The surface this antibody Fv covers on its target, a DUF4286 family protein from Paludibacter, combines polar side chains on helices and loops with a hydrophobic patch on neighbouring strands.

The target sequence is: MYIYNTTFCLEDSALDDWKSWLDEQYIPMMTADGSFTDVRIFRVLAENAGDSFSISVQFSVEALVNVQRWQKEKEQQMALDITRRFGTKVLYFSTVLEVLV

The starting design is: VH: QVQLVQSGAEVKKPGASVKVSCKASGYTFSSFGTHWVRQAPGQRLEWMGDISKLFDKAGYNQKFKGRVTITRDTSASTAYMELSSLRSEDTAVYYCARGKNNALDSWGQGTLVTVSS VL: DIVMTQSPLSLPVTPGEPASISCRSRQSLLNSNRNTYLAWYLQKPGQSPQLLIYKVSNRASGVPDRFSGSGSGTDFTLKISRVEAEDVGVYYCFQDSGAIATFGGGTKLEIK

Predicted complex (target, then binder):
């Protein structure tokens, strides 16, 4: 069992629009083929107070090949969509976690 | 105390490139984004792009995409804007500015770039 | 890109009188109920622009209280309660709400 984690780094000014995009675009896109399930959303606690913050969006995934397929087929378009909508106000990076317990 | 000091005026021929520097002092450079704005003679201010305080990601006005590159050197507290394939209509004063509260709260003195044959 | 339209283009004012400058965005800047990222700048002759107002109505440090900003949605106003000779220059509105920031066309304030 694996977790596909994407951490979004947001400026305060992008938060509400990003929440709309998350609910209306990102989560539906990620769950469309059934490979990614059980979304969990966390605020990342960090000392970088100010006009930006980080949110972790995590999905359960059973096989690494499903992550690889999504990255090959969808991620580039998602990255373009983020840049068009948010410019530099929303950035992200992704990590794959293996569940140990 | 916040200061942005830009490199000096440039005279270029069409087709050349120019790189303008913007040295910051009086604040933690890595904690704020830097924006570039130009103004042709007698014209409005025109936003060119910015560079994020996070991950050195640059964003560009689509009018300039493909010809402009915005970078920074955090160790030197310096931002750069490079404009390539210069045309006569690129003759303008180029400003850098610090981004804060989604506004440009401190501005450089401007750099005149003249493009003539 | 969000087009910003200012009016008037030129504003001659008698010293001591009030002045009002309008800025209209083609689309609402109100994507959030918390903040609207609309700013005003003054560019005095031969100088770099200087920030007057940020987030619609907040005065920047050192800006006299005769300057005030207001508005919401698509319509924004900068007011000067009593114009002084040092207020001459070009005023710009500015938005930074999404991927591309934009300026208005400018309003030249002159003493008549």
């Amino acid at each position: 069992m694996y977790i596909y984690n994407t951490t979004f780094c947001l400026e305060d000014s992008a938060l509400d629009d990003w929440k709309s995009w998350l609910d209306e675009q990102y989560i539906p896109m990620m769950t469309a083929d059934g490979s990614f399930t059980d979304v969990r959303i966390f605020r990342v606690l960090a000392e970088n107070a100010g006009d930006s913050f980080s949110i972790s969006v995590q999905f359960s995934v059973e096989a690494l090949v499903n992550v690889q397929r999504w990255q090959k087929e969808k991620e580039q378009q998602m990255a373009l969509d983020i840049t068009r909508r948010f410019g530099t106000k929303v950035l992200y990076f992704s990590t794959v976690l293996e569940v140990l317990v | 105390q916040v200061q942005l000091v830009q490199s000096g005026a440039e005279v270029k021929k069409p087709g050349a490139s120019v790189k303008v520097s913007c040295k910051a002092s009086g604040y933690t450079f890595s904690s704020f984004g830097t924006h570039w704005v130009r103004q042709a003679p007698g014209q409005r201010l025109e936003w060119m792009g910015d560079i994020s305080k996070l991950f050195d990601k640059a964003g560009y006005n689509q009018k300039f995409k493909g010809r402009v590159t915005i970078t920074r050197d955090t160790s030197a507290s310096t931002a750069y804007m490079e404009l390539s394939s210069l045309r006569s209509e690129d003759t303008a004063v180029y400003y850098c500015a610090r981004g804060k509260n989604n506004a440009l709260d401190s501005w450089g003195q401007g750099t005149l770039v003249t493009v003539s044959s | 890109d969000i087009v910003m339209t200012q009016s008037p283009l030129s504003l001659p004012v008698t010293p001591g009188e009030p002045a009002s400058i309008s800025c209209r965005s083609r689309q609402s800047l109100l994507n959030s109920n918390r903040n609207t990222y609309l700013a005003w700048y003054l560019q005095k002759p031969g100088q770099s622009p200087q920030l007057l107002i940020y987030k619609v109505s907040n005065r920047a440090s050192g800006v006299p209280d005769r300057f005030s900003g207001s508005g919401s949605g698509t319509d924004f106003t900068l007011k000067i309660s009593r114009v002084e000779a040092e207020d001459v220059g070009v005023y710009y509105c500015f938005q930074d709400s999404g991927a591309i920031a934009t300026f208005g066309g400018g309003t030249k304030l002159e003493i008549k």

Every structure and outcome here is computed, and none has been checked by experiment. Binder residues carry H: for the heavy chain or L: for the light, target residues have no prefix, and numbering runs sequentially along each chain.

At the start, CDR-H2 lies across Thr88 and the patch formed by Cys9, Leu91 and Phe93. CDR-H3 and CDR-L1 meet the helix bearing Ser13 and Asp16, while CDR-L3 reaches Phe86 and Lys89. Each trial mutates the running best, which is initially the starting design.

Trial 1 flags H:Ser52Thr as probably far looser than the running best. The serine, in CDR-H2, rests against Thr88. Threonine keeps the hydroxyl and adds a methyl group close to the backbone, which may crowd the site, but the variant cannot be placed reliably on the target, so its contacts are unknown.

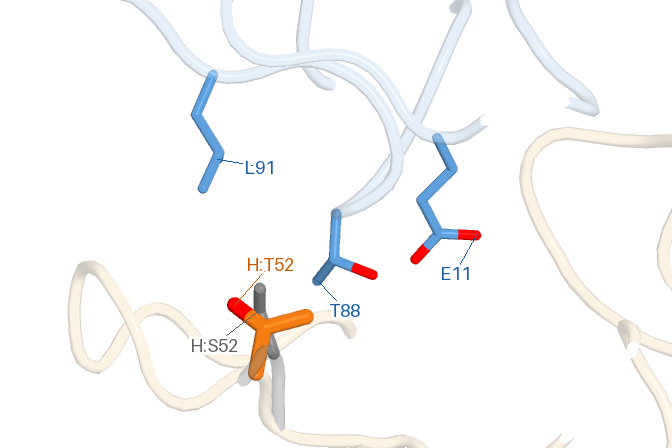
H:Ser52Thr is laid onto the earlier design's pose, with the old side chain gray, the new one orange, and target residues Glu11, Thr88 and Leu91 blue. Only one of the repeated predictions is pictured each time, with dashes for its possible hydrogen bonds; the discussion ignores those that don't recur across predictions.

In trial 2, the H:Asn102Ser variant shows poorer predicted binding. This CDR-H3 position hydrogen-bonds to Ser13 with either residue. The shorter serine may make the bond less favorably, though the contacts alone do not explain the loss.

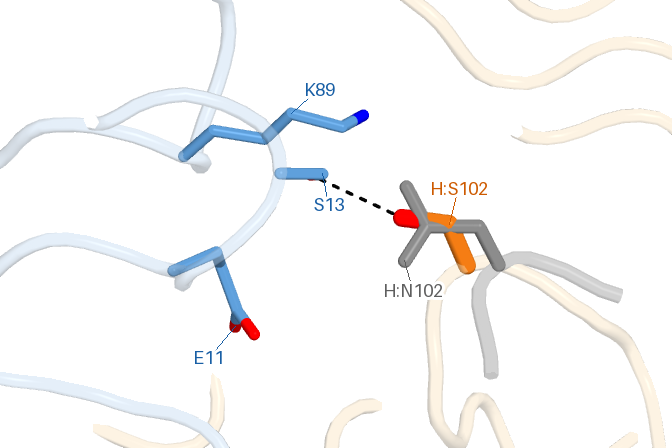
H:Asn102Ser is shown with Glu11, Ser13 and Lys89.

Per the model, H:Leu54Lys in trial 3 probably enhances recognition of the target. The CDR-H2 leucine only grazes Cys9 and Leu91, whereas lysine settles against Cys9. Lysine's long, flexible hydrocarbon stem can pack while its charged tip stays in water, which may suit the edge of a hydrophobic patch. The mutation is carried forward.

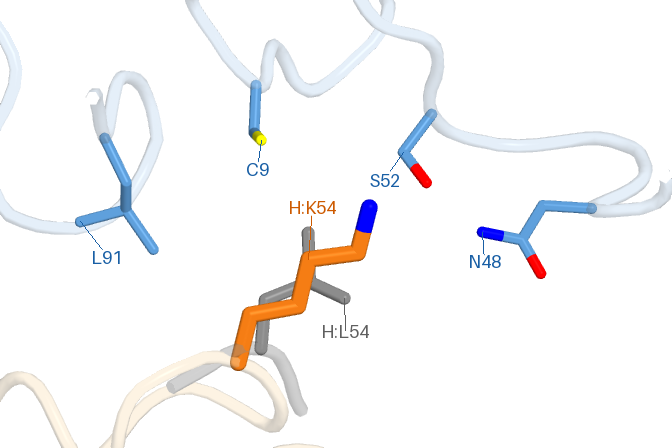
H:Leu54Lys is shown with the target's Cys9, Asn48, Ser52 and Leu91.

Once H:Ser52Tyr is made in trial 4, the modelled interaction is severely undermined. Tyrosine keeps the serine's contact with Thr88 and also reaches Leu91, so touching more of the target is no guarantee of improvement. Together with the threonine result, this suggests a position with room for only a small side chain.

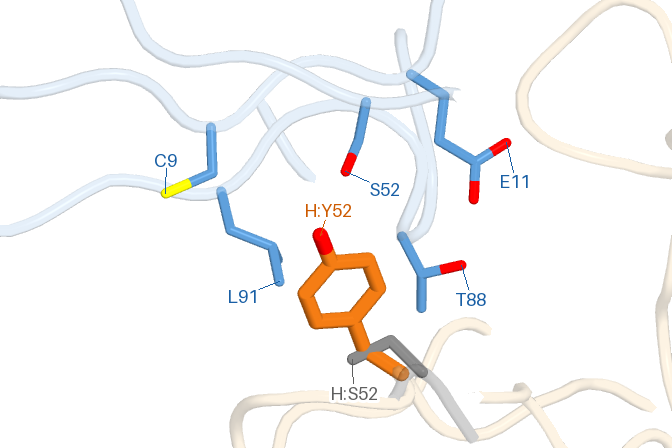
H:Ser52Tyr is shown with the target's Cys9, Glu11, Ser52, Thr88 and Leu91.

Trial 5 flags the combination of H:Asp50His, H:Ser52His and H:Gly59Asn as probably much looser than the running best. H:His50 retains a hydrogen bond to Thr88 but loses the aspartate's packing, and H:His52 adds Leu91 to its Thr88 contact, as tyrosine does. H:Asn59 leans on Gly87, where glycine only brushed Thr88. Nearby, H:Phe55 loses Phe93. The added bulk may displace CDR-H2, but no single mutation can be blamed.

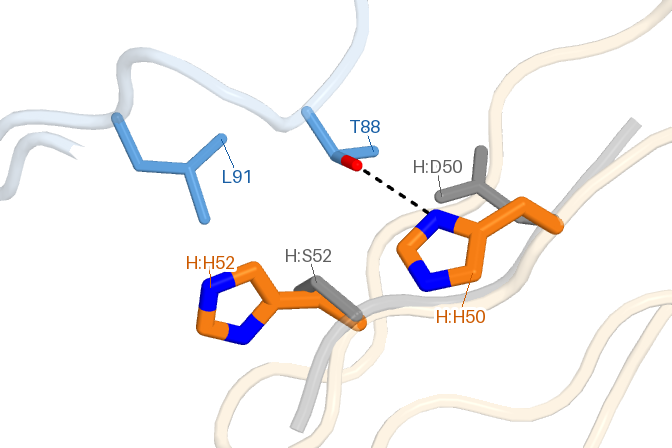
H:Ser52His and H:Asp50His are shown with Thr88 and Leu91.

The H:Asp50Tyr variant of trial 6 shows far poorer computed binding. Aspartate both packs against Thr88 and hydrogen-bonds to it, while tyrosine keeps only the packing. A compact carboxylate is a natural partner for a threonine hydroxyl, so the lost bond and the large ring may both contribute.

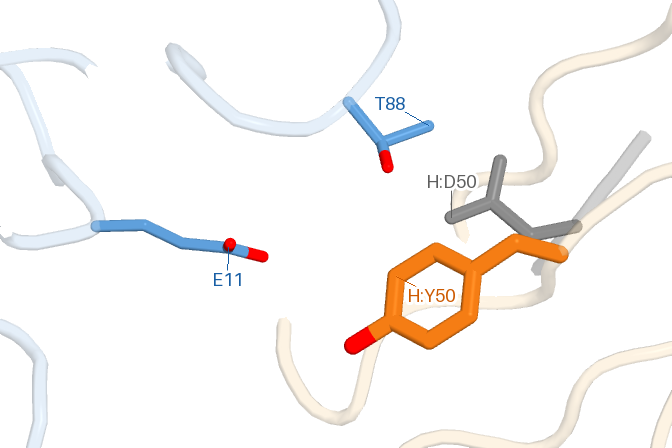
H:Asp50Tyr is shown with Glu11 and Thr88.

In trial 7, the model indicates that H:Phe29Ile, H:Ala58Thr and H:Gly99His together probably impair recognition. Position H:29, in CDR-H1, has no lasting target contact before or after. H:Thr58 skims Thr83 as well as the Thr88 that alanine skimmed, and H:His99 brings a faint new contact with Glu11. The clearer changes are indirect: H:Lys53 loses its salt bridge to Asp51, and H:Asn102 its hydrogen bond to Ser13. These losses may explain the result, though this trial cannot say which mutation causes them.

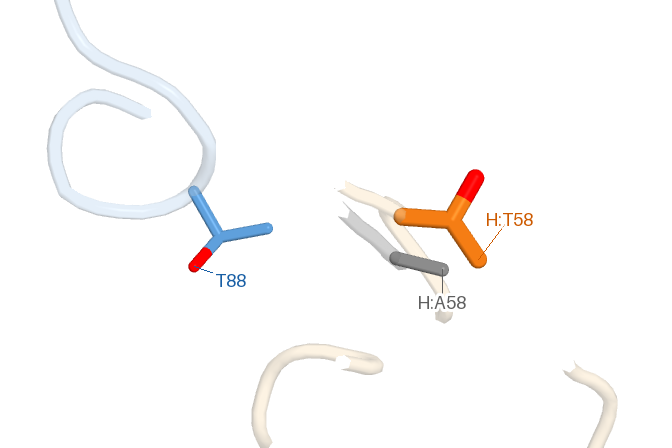
H:Ala58Thr is shown with Thr88.

With H:Phe55Asn, L:Asn31Glu and L:Asp96Phe made in trial 8, the predicted interaction is greatly weakened. In the running best, H:Phe55 covers Cys9, Leu91 and Phe93, L:Asn31 hydrogen-bonds to the Ser13 backbone, and L:Asp96 forms a salt bridge with Lys89. The variant yields no dependable placement. Removing both an aromatic ring from the hydrophobic patch and a charge partner from Lys89 is plausibly costly, but the three effects cannot be separated.

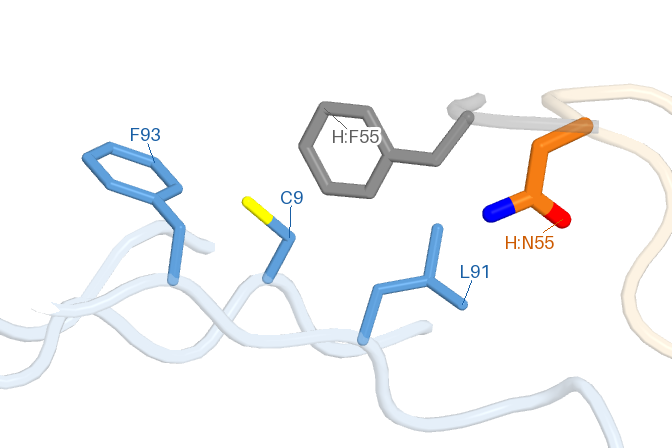
H:Phe55Asn is shown with Cys9, Leu91 and Phe93.

Trial 9 returns to H:Asn102Ser, now alongside H:Lys54, and flags it as probably looser than the running best. This time the asparagine's hydrogen bond to Ser13 gives way to a glancing contact, consistent with serine's shorter reach.

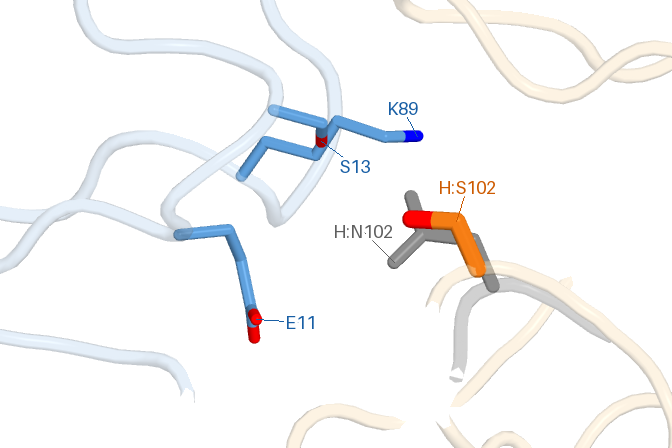
H:Asn102Ser appears beside Glu11, Ser13 and Lys89.

In trial 10, the variant with H:Lys57Ala, L:Asn31Arg and L:Thr36Asn shows better predicted binding. Alanine lies against Leu91 as lysine did, arginine keeps the hydrogen bond to the Ser13 backbone, and position L:36 in CDR-L1 remains without a steady contact. Leu91 evidently needs no long side chain from H:57, but the unchanged contacts neither explain the gain nor assign it to one mutation. All three are carried forward.

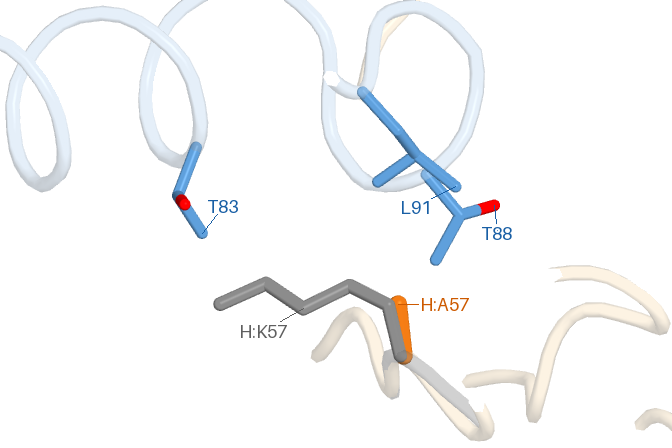
H:Lys57Ala is shown with Thr83, Thr88 and Leu91.

According to the model, L:Val56Gly in trial 11 probably improves recognition. Neither residue at this CDR-L2 position makes steady contact with the target, so the contacts offer no explanation. Glycine's backbone freedom might let nearby loops settle differently. The mutation joins the running best.

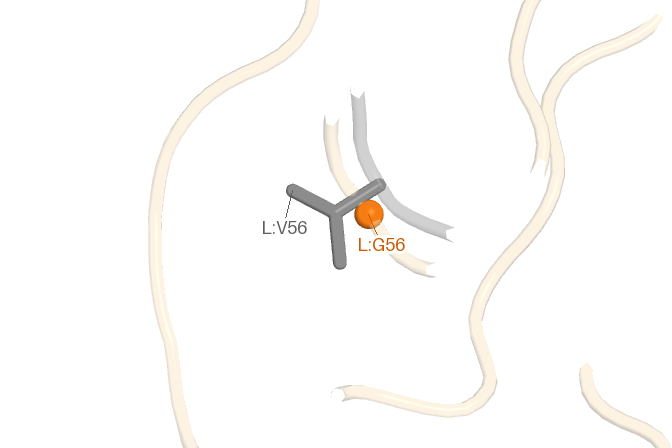
L:Val56Gly is shown with no target residue close enough to draw.

Once H:Ala58Thr is made alone in trial 12, the computed interaction stays about as it is in the running best. Both side chains merely brush Thr88, suggesting that this CDR-H2 position is peripheral. The mutation is not kept.

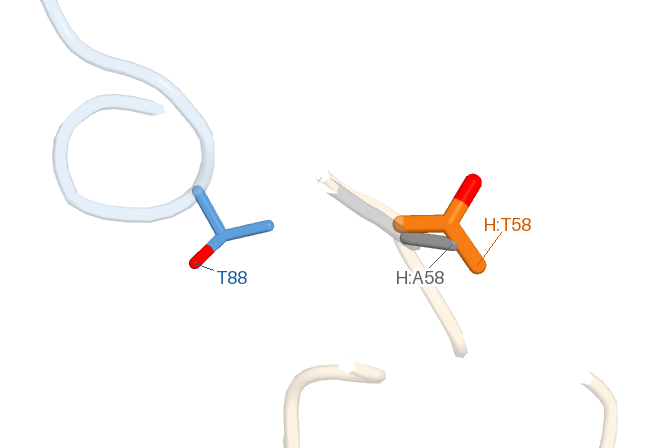
H:Ala58Thr appears beside Thr88.

Trial 13 flags H:Gly99His as probably indistinguishable from the running best. The CDR-H3 glycine has no steady contact, and histidine just reaches Glu11. Elsewhere, Asp12 gains a hydrogen bond and packing from L:Tyr37 and a salt bridge from L:Lys55, while H:Asn102 loses its bond to Ser13. The gains and loss may cancel, and glycine stays. Two mutations from trial 7 now look neutral alone, which casts suspicion on H:Phe29Ile, although their combination or the different background could also be responsible.

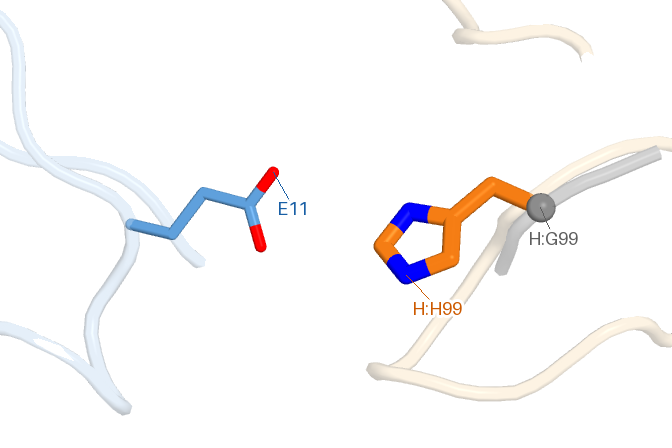
H:Gly99His is shown with Glu11.

The H:Phe32Tyr variant of trial 14 shows essentially unchanged predicted binding. Neither ring at this CDR-H1 position engages the target steadily, so the added hydroxyl presumably has little to offer. Phenylalanine is retained.

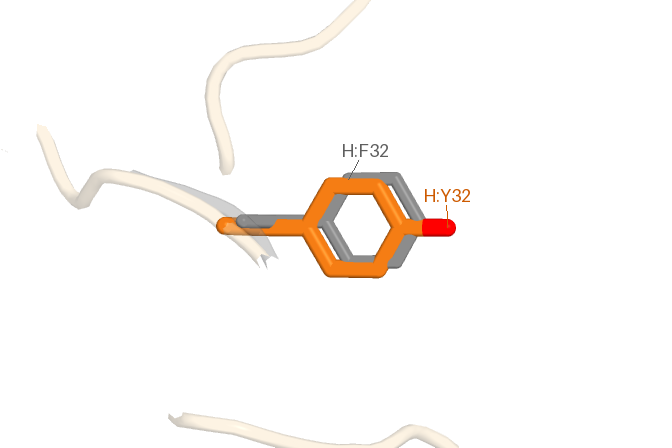
H:Phe32Tyr is shown with no target residue close enough to draw.

Per the model, H:Asn102Ser in trial 15 probably leaves recognition intact. Serine gives up the hydrogen bond to Ser13 and only skims Asp12, Ser13 and Asp51. However, new hydrogen bonds link H:Lys53 to the target's Ser52, the H:Asn101 backbone to Asp51, and L:Tyr37 to Asp12, and these may compensate. Asparagine stays, but the contrast with trials 2 and 9 suggests that a mutation's cost depends on the design around it.

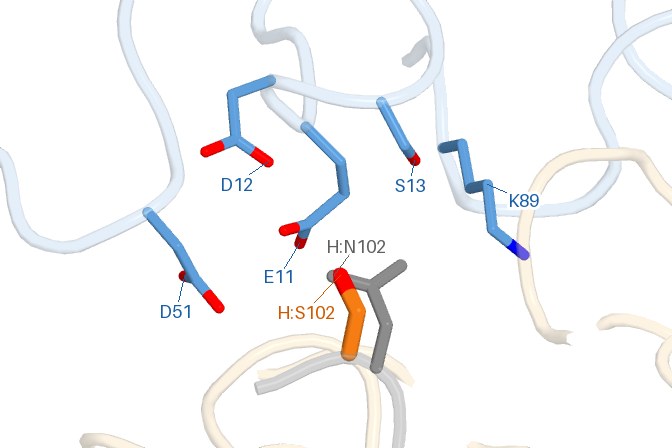
H:Asn102Ser is shown with Glu11, Asp12, Ser13, Asp51 and Lys89.

Once L:Arg31His is made in trial 16, the modelled interaction is undermined. Both CDR-L1 residues lie against Ser13 and hydrogen-bond to its backbone, but only arginine also rests on Asp16. Its length and positive charge probably suit this acidic spot better than a shorter, mostly neutral histidine.

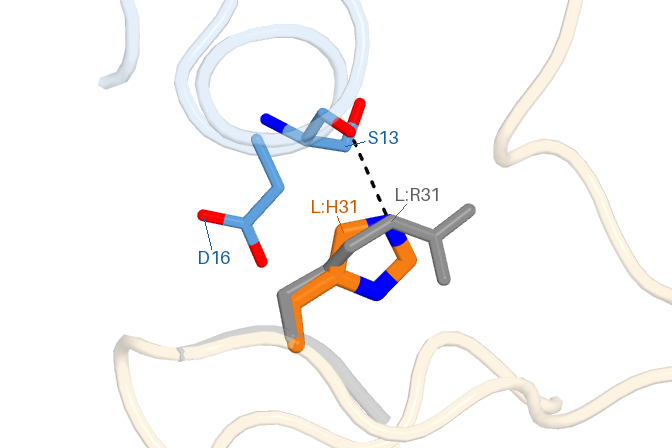
L:Arg31His is shown with Ser13 and Asp16.

Trial 17 flags L:Ser97Val as probably on a par with the running best. Either residue in CDR-L3 makes only marginal contact with Ser13 and Lys89. L:Arg31 gains a salt bridge to Asp17 without evident benefit, perhaps because exposed charges are already well served by water. Serine is retained.

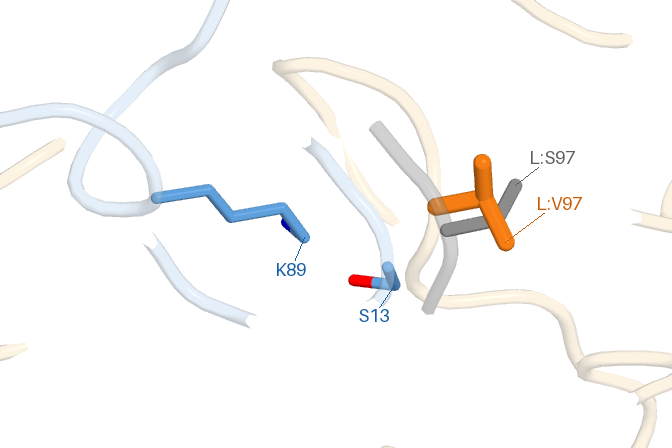
L:Ser97Val is shown with Ser13 and Lys89.

In trial 18, the L:Tyr37Gln variant shows far poorer predicted binding. Both side chains sit against Ser13, so the contacts do not account for so large a drop. The broad, rigid ring may support the helix or the neighbouring binder loops in a way that flexible glutamine cannot.

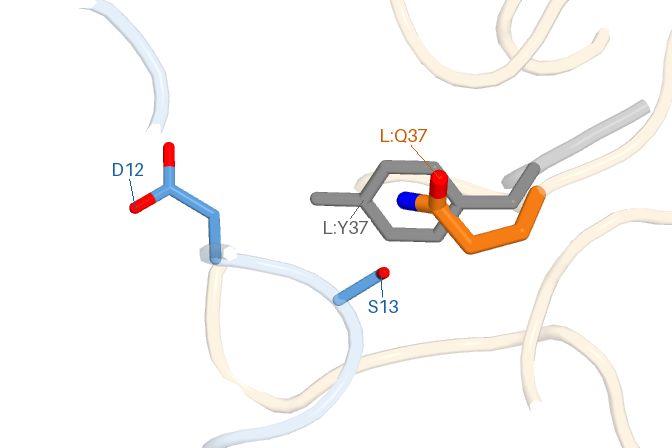
L:Tyr37Gln is shown with Asp12 and Ser13.

The overall best is the design from trial 11, carrying H:Leu54Lys, H:Lys57Ala, L:Asn31Arg, L:Thr36Asn and L:Val56Gly. It is predicted to bind far better than the start, and its interface is modelled with confidence.

Its sequence is: VH: QVQLVQSGAEVKKPGASVKVSCKASGYTFSSFGTHWVRQAPGQRLEWMGDISKKFDAAGYNQKFKGRVTITRDTSASTAYMELSSLRSEDTAVYYCARGKNNALDSWGQGTLVTVSS VL: DIVMTQSPLSLPVTPGEPASISCRSRQSLLRSNRNNYLAWYLQKPGQSPQLLIYKGSNRASGVPDRFSGSGSGTDFTLKISRVEAEDVGVYYCFQDSGAIATFGGGTKLEIK

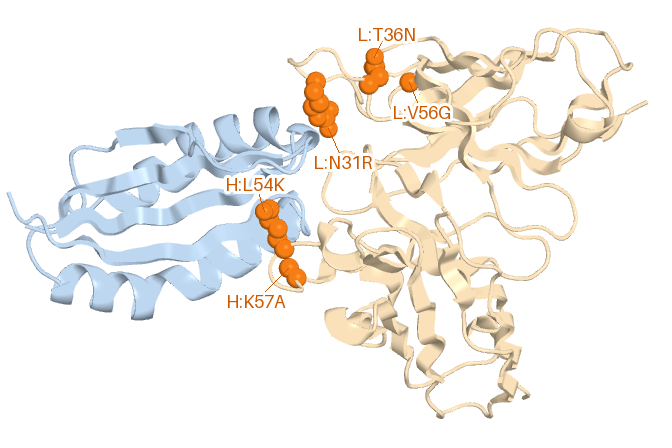
The whole final complex is shown with the target pale blue, the binder pale orange, and side chains that differ from the start as orange spheres.

Against this target, the predictions favor a closely fitted CDR-H2: a compact hydrogen-bonding aspartate at H:50 and a small serine at H:52 against Thr88, with lysine at H:54 lying along Cys9. Alanine suffices at H:57 beside Leu91. The best design also keeps aromatic H:Phe55 on the hydrophobic patch, the salt bridges from H:Lys53 to Asp51 and L:Asp96 to Lys89, the L:Gly98 backbone bond to Lys89, and L:Ala99 against Phe86, though none of these is tested alone.

At the Ser13 helix, they favor tyrosine at L:37 and a long, positive arginine at L:31, with L:Ser32 hydrogen-bonding to Asp16. Asparagine is the safer choice at H:102, and glycine is preferred to valine at L:56, away from the interface. They argue most strongly against enlarging H:52, placing a bulky ring at H:50, trading the L:37 ring for glutamine, or replacing the contacts at H:55, L:31 and L:96 all at once.